Researcher: How does a nanobody grip a mostly helical surface where charged side chains lie among hydrophobic ones? That is the problem at this site on the antitoxin component of a Lactobacillales toxin-antitoxin system.

The target sequence is: MVNFKEELMELLVDLLGILSEHKQRHNVNYFIETLKNMIAIIQNIENLEIPNECIEQLRKMYKSMFFPRDGLSDFYILDSDATYMTKCNTQFSSLLNRIDALLEE

The starting nanobody is: QVQLQESGGGLVQAGGSLRLSCAASGSTFRIVYMGWYRQAPGKEREQVAGINSRGITNYADSVKGRFTISRDNDTVYLQMNSLKPEDTAVYYCAADVIILNPNAEFEEYWGQGTQVTVSS

Modelled complex:
């Protein structure tokens, strides 16, 4: 059974991986470093639950990546296979929405 | 560190089938993408198929409809049907991973390769 801490960790690692894999057309350095820091925070929590203070910190860090024009919501995966590209970008958006939902409640 | 172990290669007649496996093992890691690549003698290595962490797949045009990639945890399979002599090559698996110990880092690993030979 996947708990909140484990699910959040999995989603953040997935996002880090996608950005690392598809970084050719974007400056993703801020996103990658922020995600590494968020992952490190979660890795250092000894309890099964994430303290509310840490959730607030993680939420602020996550939202800091959504600045205008070049923020995370403007990231787009490019591929010569249009069907593959569409599927990848749909899953990317779903991933962002799920992380937001977890950090809000 | 991660190790990739391929298996399932061999000799098969044209029109036959083979199933390749690639098992990843090692330190705490998360697979971002796994792919199968092949290299025939005198040719450049080419991507055959891939699968990402969310299960989305892609294929080279030359194998579309004949090959199927699938994943079960940290093992990736390539089901190769309707094999042709042109499919003869060394097949490699490769994985892009996030290593989680001590800090999350993106790394790429390759298997040693397995020979597939399709006789006419």
């Amino acid at each position: 059974m996947v708990n909140f801490k484990e699910e959040l960790m999995e989603l953040l690692v997935d996002l880090l991986g996608i950005l690392s894999e598809h970084k050719q057309r974007h400056n993703v350095n801020y996103f990658i470093e922020t995600l590494k820091n968020m992952i490190a925070i979660i890795q250092n929590i000894e309890n099964l639950e994430i303290p509310n203070e840490c959730i607030e910190q993680l939420r602020k860090m996550y939202k800091s990546m959504f600045f205008p024009r070049d923020g995370l919501s403007d990231f787009y995966i490019l591929d010569s296979d249009a069907t593959y590209m569409t599927k990848c970008n749909t899953q990317f958006s779903s991933l962002l929405n799920r992380i937001d939902a977890l950090l809000e409640e | 560190q991660v190790q990739l172990q391929e298996s399932g290669g061999g000799l098969v007649q044209a029109g036959g089938s083979l199933r390749l496996s690639c098992a990843a093992s090692g330190s705490t890691f998360r697979i971002v993408y796994m792919g199968w690549y092949r290299q025939a003698p005198g040719k450049e290595r080419e991507q055959v198929a891939g699968i990402n962490s969310r299960g989305i797949t892609n294929y080279a045009d030359s194998v579309k409809g004949r090959f199927t990639i699938s994943r079960d945890n940290d093992t990736v399979y390539l089901q190769m049907n309707s094999l042709k002599p042109e499919d003869t090559a060394v097949y490699y698996c490769a994985a892009d991973v996030i290593i989680l110990n001590p800090n999350a880092e993106f790394e790429e690993y390759w298997g040693q390769g397995t020979q597939v030979t399709v006789s006419s």

Modeller: Every structure and binding effect here is computed, and none is measured. Numbering is sequential along each chain, not an antibody scheme. Mutated residues belong to the binder, and the partners they touch belong to the target. Each design is built on and compared with the incumbent, the best so far.

Researcher: In CDR2, I56 packs against Y84, K87, C88 and Q91; in CDR3, A104 touches I39. Assess whether I56->R with A104->G damages binding.

Modeller: It does; predicted binding suffers greatly. No reliable pose emerges. Arginine may fit poorly beside target K87, and glycine may loosen CDR3, but their effects can't be separated.

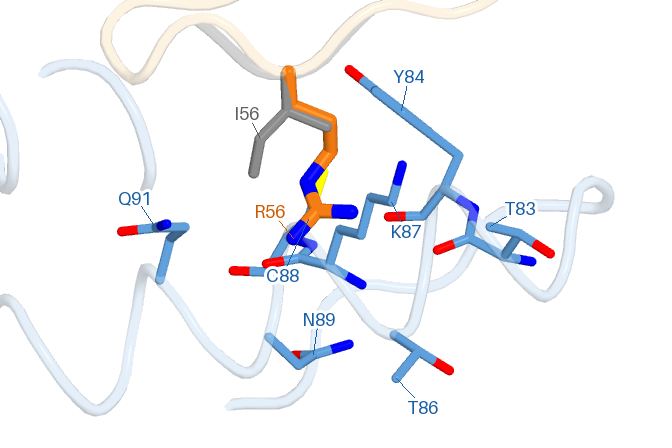
I56->R overlaid on the earlier pose near target Y84, K87, C88 and Q91, with the old side chain gray, the new orange and the target blue. Each close-up shows one of several predicted models, with close polar atoms joined by dashes; the text goes by what most predictions agree on, which may be fewer bonds.

Researcher: R54 salt-bridges D14 and touches Q91, I98 covers V13, L16 and G17, and F106 meets S20 and E21. Do R54->G, I98->T and F106->L hurt binding?

Modeller: Yes, they are predicted to hurt. G54 loses the bridge, T98 keeps only V13, and L106 trades E21 for L16. Binder D96 also leaves E21. Thinner packing along this helix may be responsible.

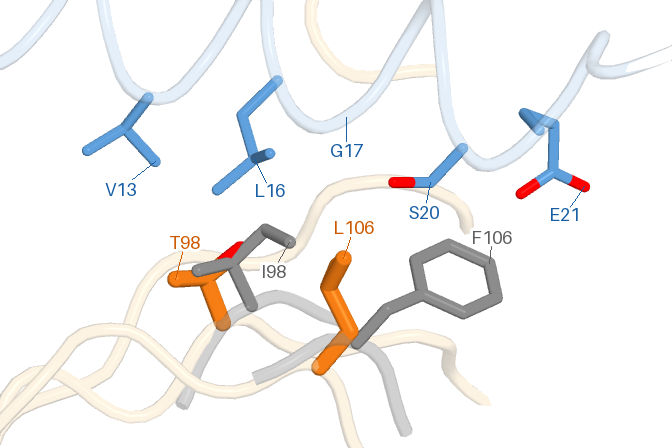
F106->L and I98->T beside target V13, L16, G17, S20 and E21.

Researcher: In CDR3, D96 lies against E21, acid beside acid. What's the likely effect of D96->H?

Modeller: Likely a gain in binding. H96 keeps the packing and hydrogen-bonds to E21, plausibly replacing repulsion with attraction. This design becomes the incumbent.

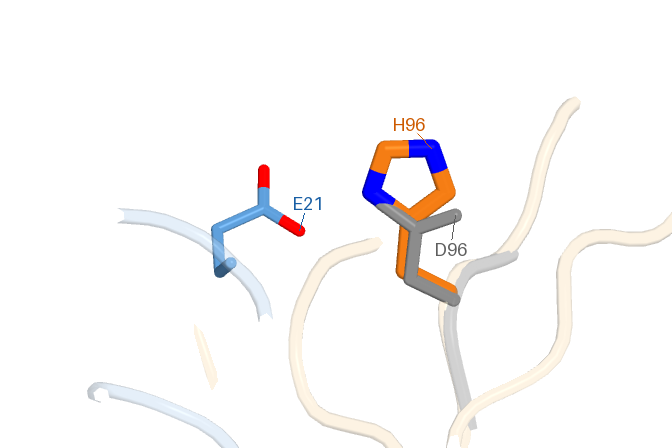
D96->H beside target E21.

Researcher: I56 sits among Y84, K87, C88 and Q91, H96 bonds to E21, and F106 touches S20 and E21. Any benefit from I56->L, H96->Y and F106->I?

Modeller: None. They are a large predicted liability. L56 keeps the same partners, Y96 touches E21 without the hydrogen bond, and I106 exchanges E21 for L16. A poorer hold on E21 may outweigh new bonds elsewhere to target D14 and Q91.

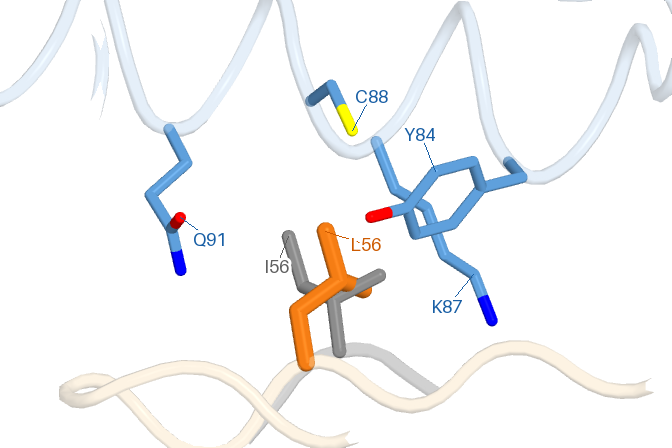
I56->L among target Y84, K87, C88 and Q91.

Researcher: In CDR2, N58 rests on Y84; F106 still meets S20 and E21. Would you expect N58->R with F106->Y to help engagement?

Modeller: Yes, they should help. R58 keeps Y84 and reaches an acidic loop, salt-bridging D79, hydrogen-bonding to S80 and touching D81. Y106 retains the ring's packing and adds a hydrogen bond to E21. Either could explain the gain, and both carry forward.

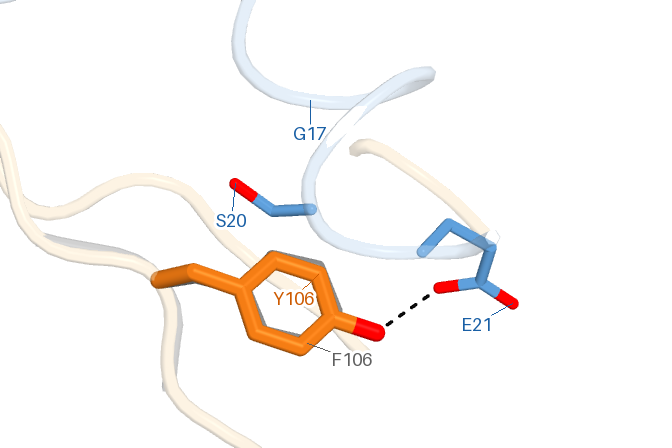
F106->Y beside target G17, S20 and E21.

Researcher: R54 pairs with D14 and touches Q91, while I56 contacts Y84, K87, C88 and Q91. Assess whether R54->L with I56->L damages binding.

Modeller: It does; modelled binding suffers. L54 loses the salt bridge but packs against Q91, with a backbone hydrogen bond. L56 keeps its partners, though its different branching may fit them less well. The contacts don't settle the cause.

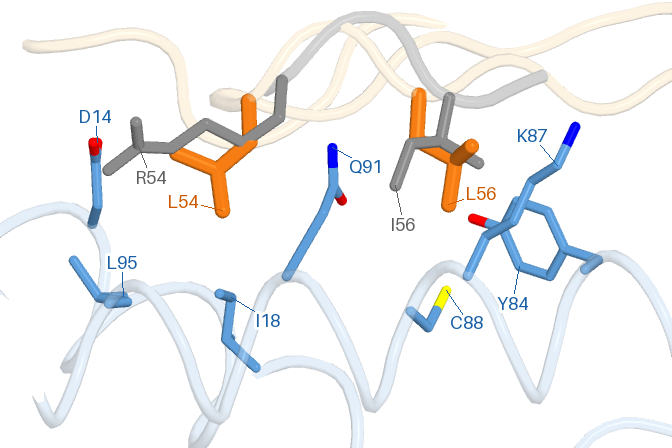
I56->L and R54->L near target D14, Y84, K87, C88 and Q91.

Researcher: In CDR1, R30 touches V13 and salt-bridges D14. Does R30->V hurt binding?

Modeller: No, predicted binding is essentially unchanged. V30 keeps V13, and the bridge seems dispensable, perhaps because binder R54 also pairs with D14. The incumbent keeps R30.

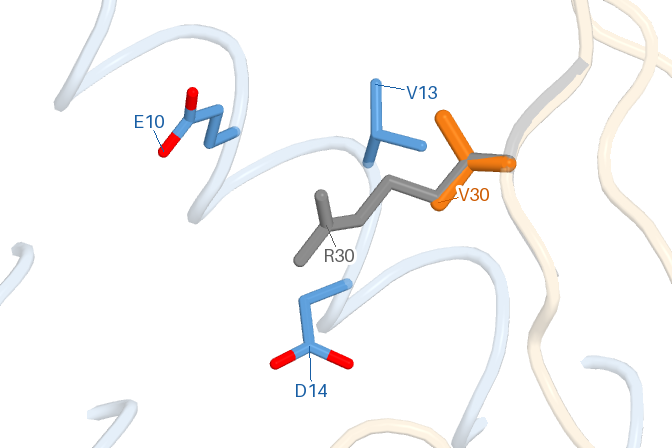
R30->V near target E10, V13 and D14.

Researcher: R58 engages D79, S80, D81 and Y84; Y106 touches S20 and bonds to E21. What's the likely effect of R58->F with Y106->W?

Modeller: Likely a large loss in binding. F58 keeps only Y84, while W106 retains the packing and hydrogen bond. Losing polar contact with the loop may be costly, although tryptophan's bulk could also contribute.

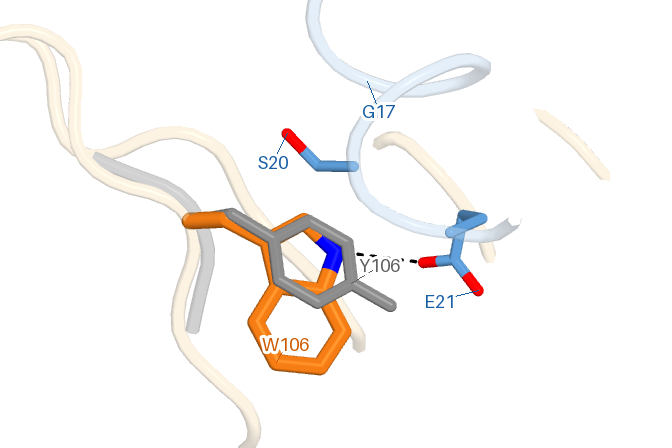
Y106->W beside target G17, S20 and E21.

Researcher: T57 only grazes Y84, while Y106 holds S20 and E21. Any benefit from T57->I with Y106->S?

Modeller: None. Computed binding falls sharply. I57 stays peripheral, but S106 loses E21 and scarcely reaches S20. Serine is probably too short to put its hydroxyl where tyrosine does.

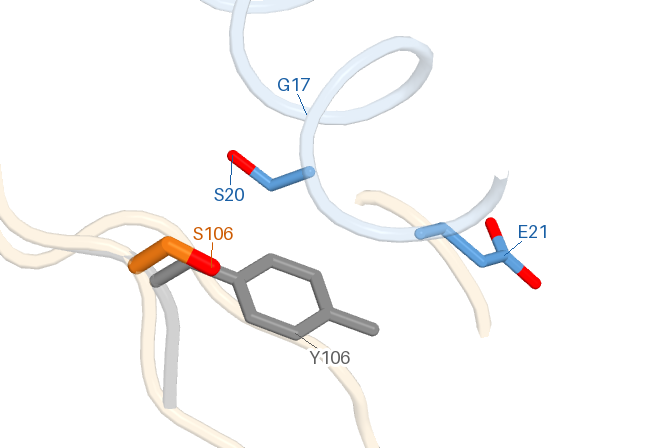
Y106->S beside target G17, S20 and E21.

Researcher: In CDR2, N52 hardly reaches Y84 and C88. Would you expect N52->Y to help engagement?

Modeller: No, modelled engagement seems unaffected. Y52 packs against E21 and Y84 and hydrogen-bonds to Y84, so the added contacts don't explain the flat result. N52 stays.

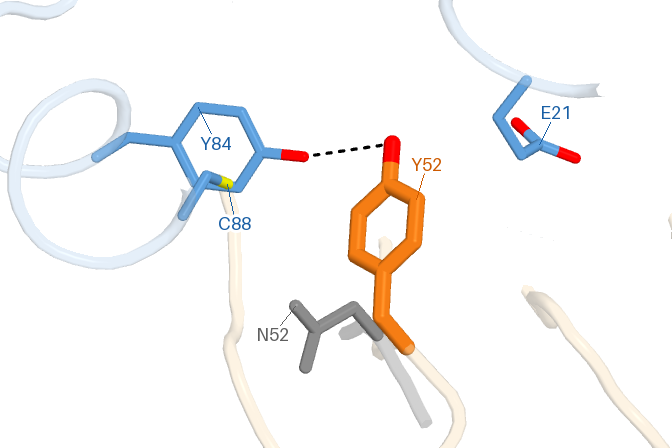
N52->Y near target E21, Y84 and C88.

Researcher: R54 contacts D14 and Q91, and I98 covers V13, L16 and G17. Assess whether R54->T with I98->V damages binding.

Modeller: It doesn't; predicted binding is stable. T54 loses the bridge and V98 keeps only V13. Those contacts also vanish with R54->G and I98->T, so that earlier loss may instead reflect F106->L, glycine's flexibility or polarity at 98. The incumbent stands.

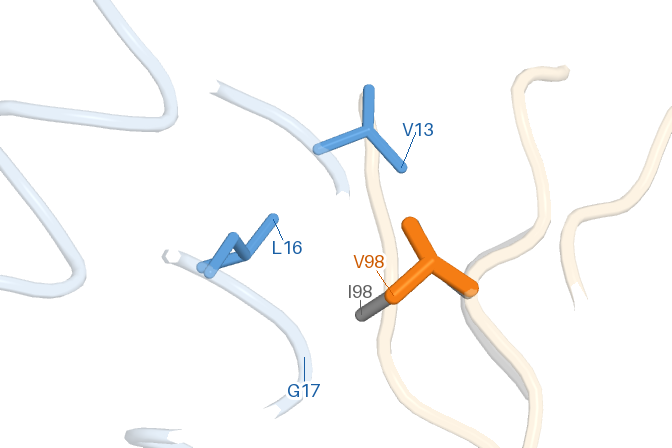
I98->V beside target V13, L16 and G17.

Researcher: In CDR1, Y33 just brushes E21 and Y84. Any benefit from Y33->L?

Modeller: No benefit and no harm predicted. L33 settles against E21, but this position appears to contribute little. Y33 stays.

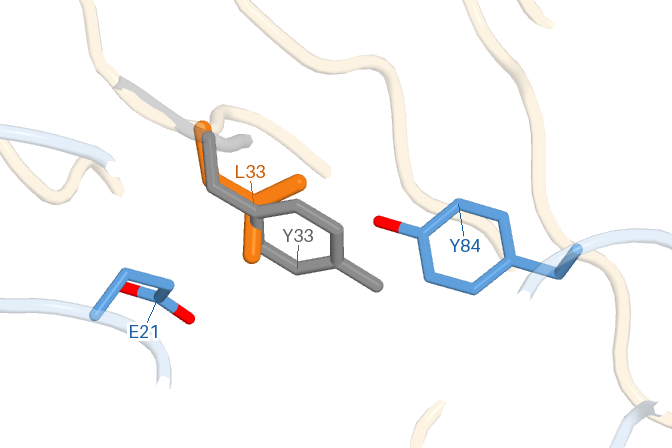
Y33->L near target E21 and Y84.

Researcher: Y59 skims D81, P102 grazes Q43, and A104 touches I39. Would you expect Y59->H, P102->M and A104->F to help engagement?

Modeller: Yes, they should help. H59 remains marginal and M102 makes no lasting contact, while F104 spreads across V13, I39 and Q43. Burying this largely hydrophobic patch is the likeliest reason, though no design isolates it. All three enter the incumbent.

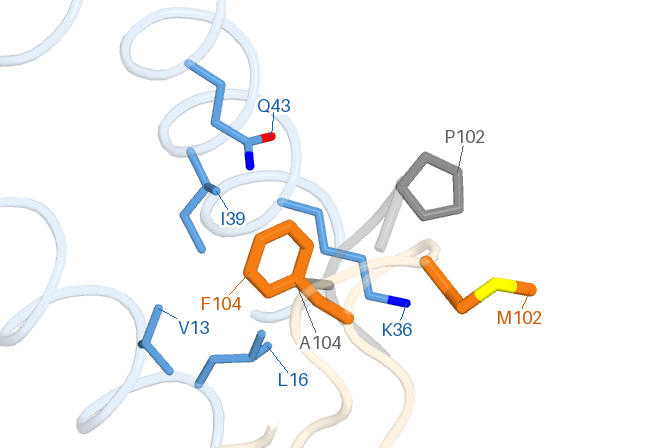
A104->F and P102->M near target V13, L16, K36, I39 and Q43.

Researcher: R58 now salt-bridges D79 and rests on Y84. Assess whether R58->Q damages binding.

Modeller: It doesn't; computed binding holds steady. Q58 hydrogen-bonds to D79 and keeps Y84, suggesting that a neutral donor serves as well as a charged one. R58 stays.

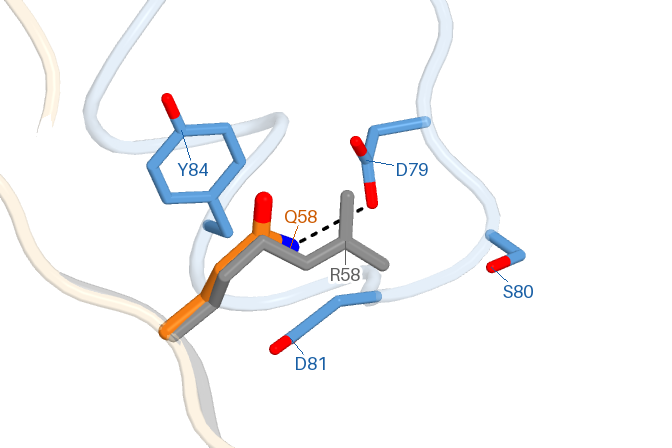
R58->Q near target D79, S80, D81 and Y84.

Researcher: Y33 still lies at the fringe of E21 and Y84. Does Y33->M hurt binding?

Modeller: No, binding is predicted to stay about the same. M33 scarcely meets E21, again suggesting that the ring is unnecessary here. The incumbent is unchanged.

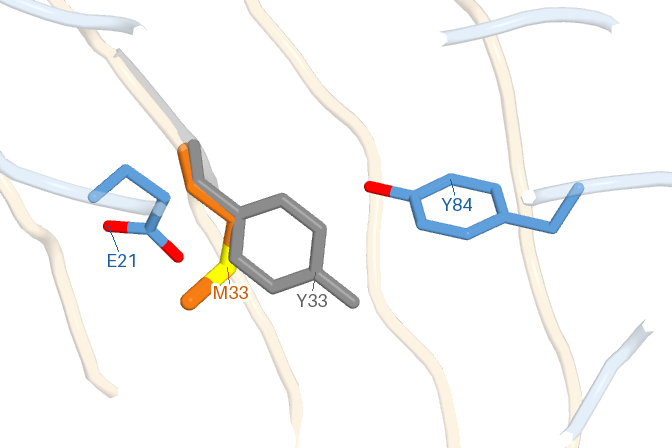
Y33->M near target E21 and Y84.

Researcher: With Y33 grazing E21 and Y84, and Y106 holding S20 and E21, what's the likely effect of Y33->S plus Y106->S?

Modeller: Likely a large loss in binding. S33 gains a hydrogen bond to E21, but S106 and binder H96 lose theirs, and binder I98 leaves V13. Both designs containing Y106->S fare badly, which points to that mutation without isolating it.

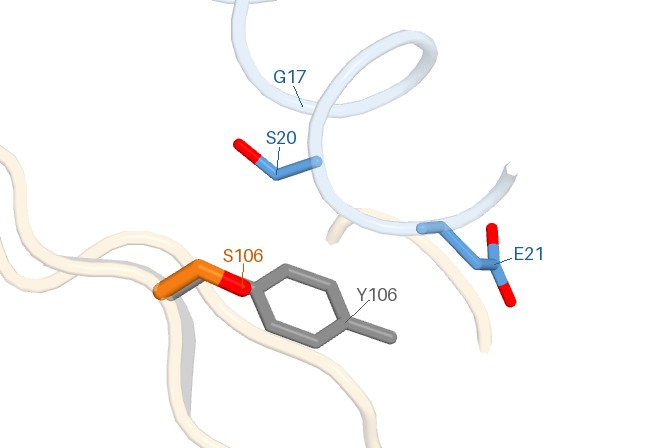
Y106->S near target G17, S20 and E21.

Researcher: F104 covers V13, I39 and Q43. Any benefit from F104->Y?

Modeller: No predicted benefit, and no harm. Y104 keeps those partners, adds L16 and hydrogen-bonds to Q43. The ring probably does the work, with the new bond only repaying the cost of taking the hydroxyl out of water. F104 stays.

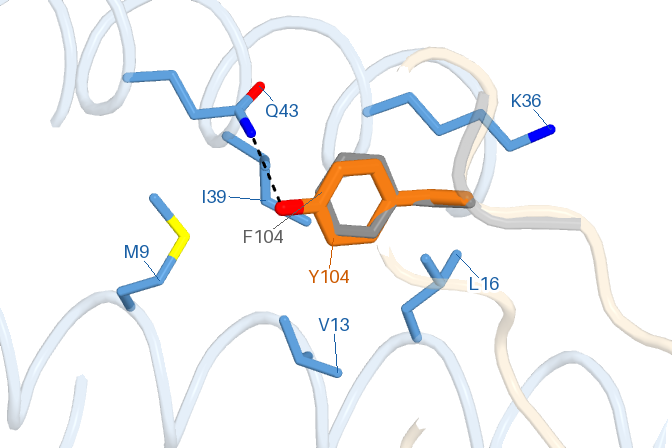
F104->Y near target V13, L16, I39 and Q43.

Researcher: Which design is best overall?

Modeller: The one carrying N58->R, Y59->H, D96->H, P102->M, A104->F and F106->Y, which is predicted to bind far better than the start.

Its sequence is: QVQLQESGGGLVQAGGSLRLSCAASGSTFRIVYMGWYRQAPGKEREQVAGINSRGITRHADSVKGRFTISRDNDTVYLQMNSLKPEDTAVYYCAAHVIILNMNFEYEEYWGQGTQVTVSS

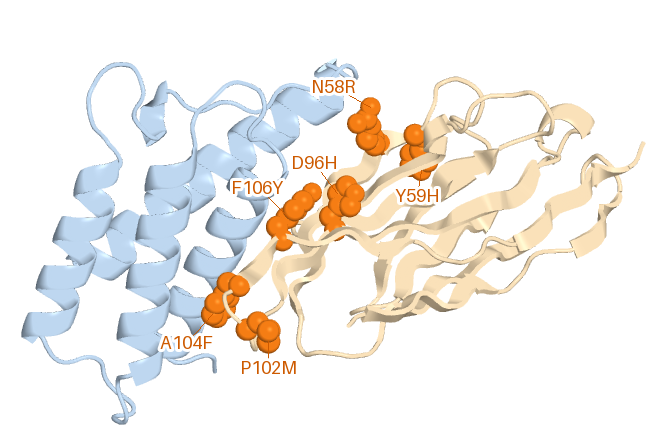
The final complex, with the target pale blue, the binder pale orange and side chains differing from the start as orange spheres.

Researcher: What does this target want from a binder?

Modeller: In CDR3, the predictions favor hydrogen-bond donors that also pack against target E21: histidine at 96, the only gain isolated to one mutation, and tyrosine at 106. They favor phenylalanine or tyrosine at 104 over target V13, I39 and Q43, with isoleucine or valine at 98. In CDR2, they favor keeping isoleucine at 56 against the helix bearing target Y84, and a long donor, arginine or glutamine, at 58 facing target D79.

Binder positions 30, 33 and 52 appear tolerant, and either salt bridge to target D14 seems expendable while the other remains. The predictions argue against an acid at 96. Less certainly, because these mutations come in combinations, they argue against serine or aliphatic residues at 106, arginine or leucine at 56, and phenylalanine at 58 paired with tryptophan at 106.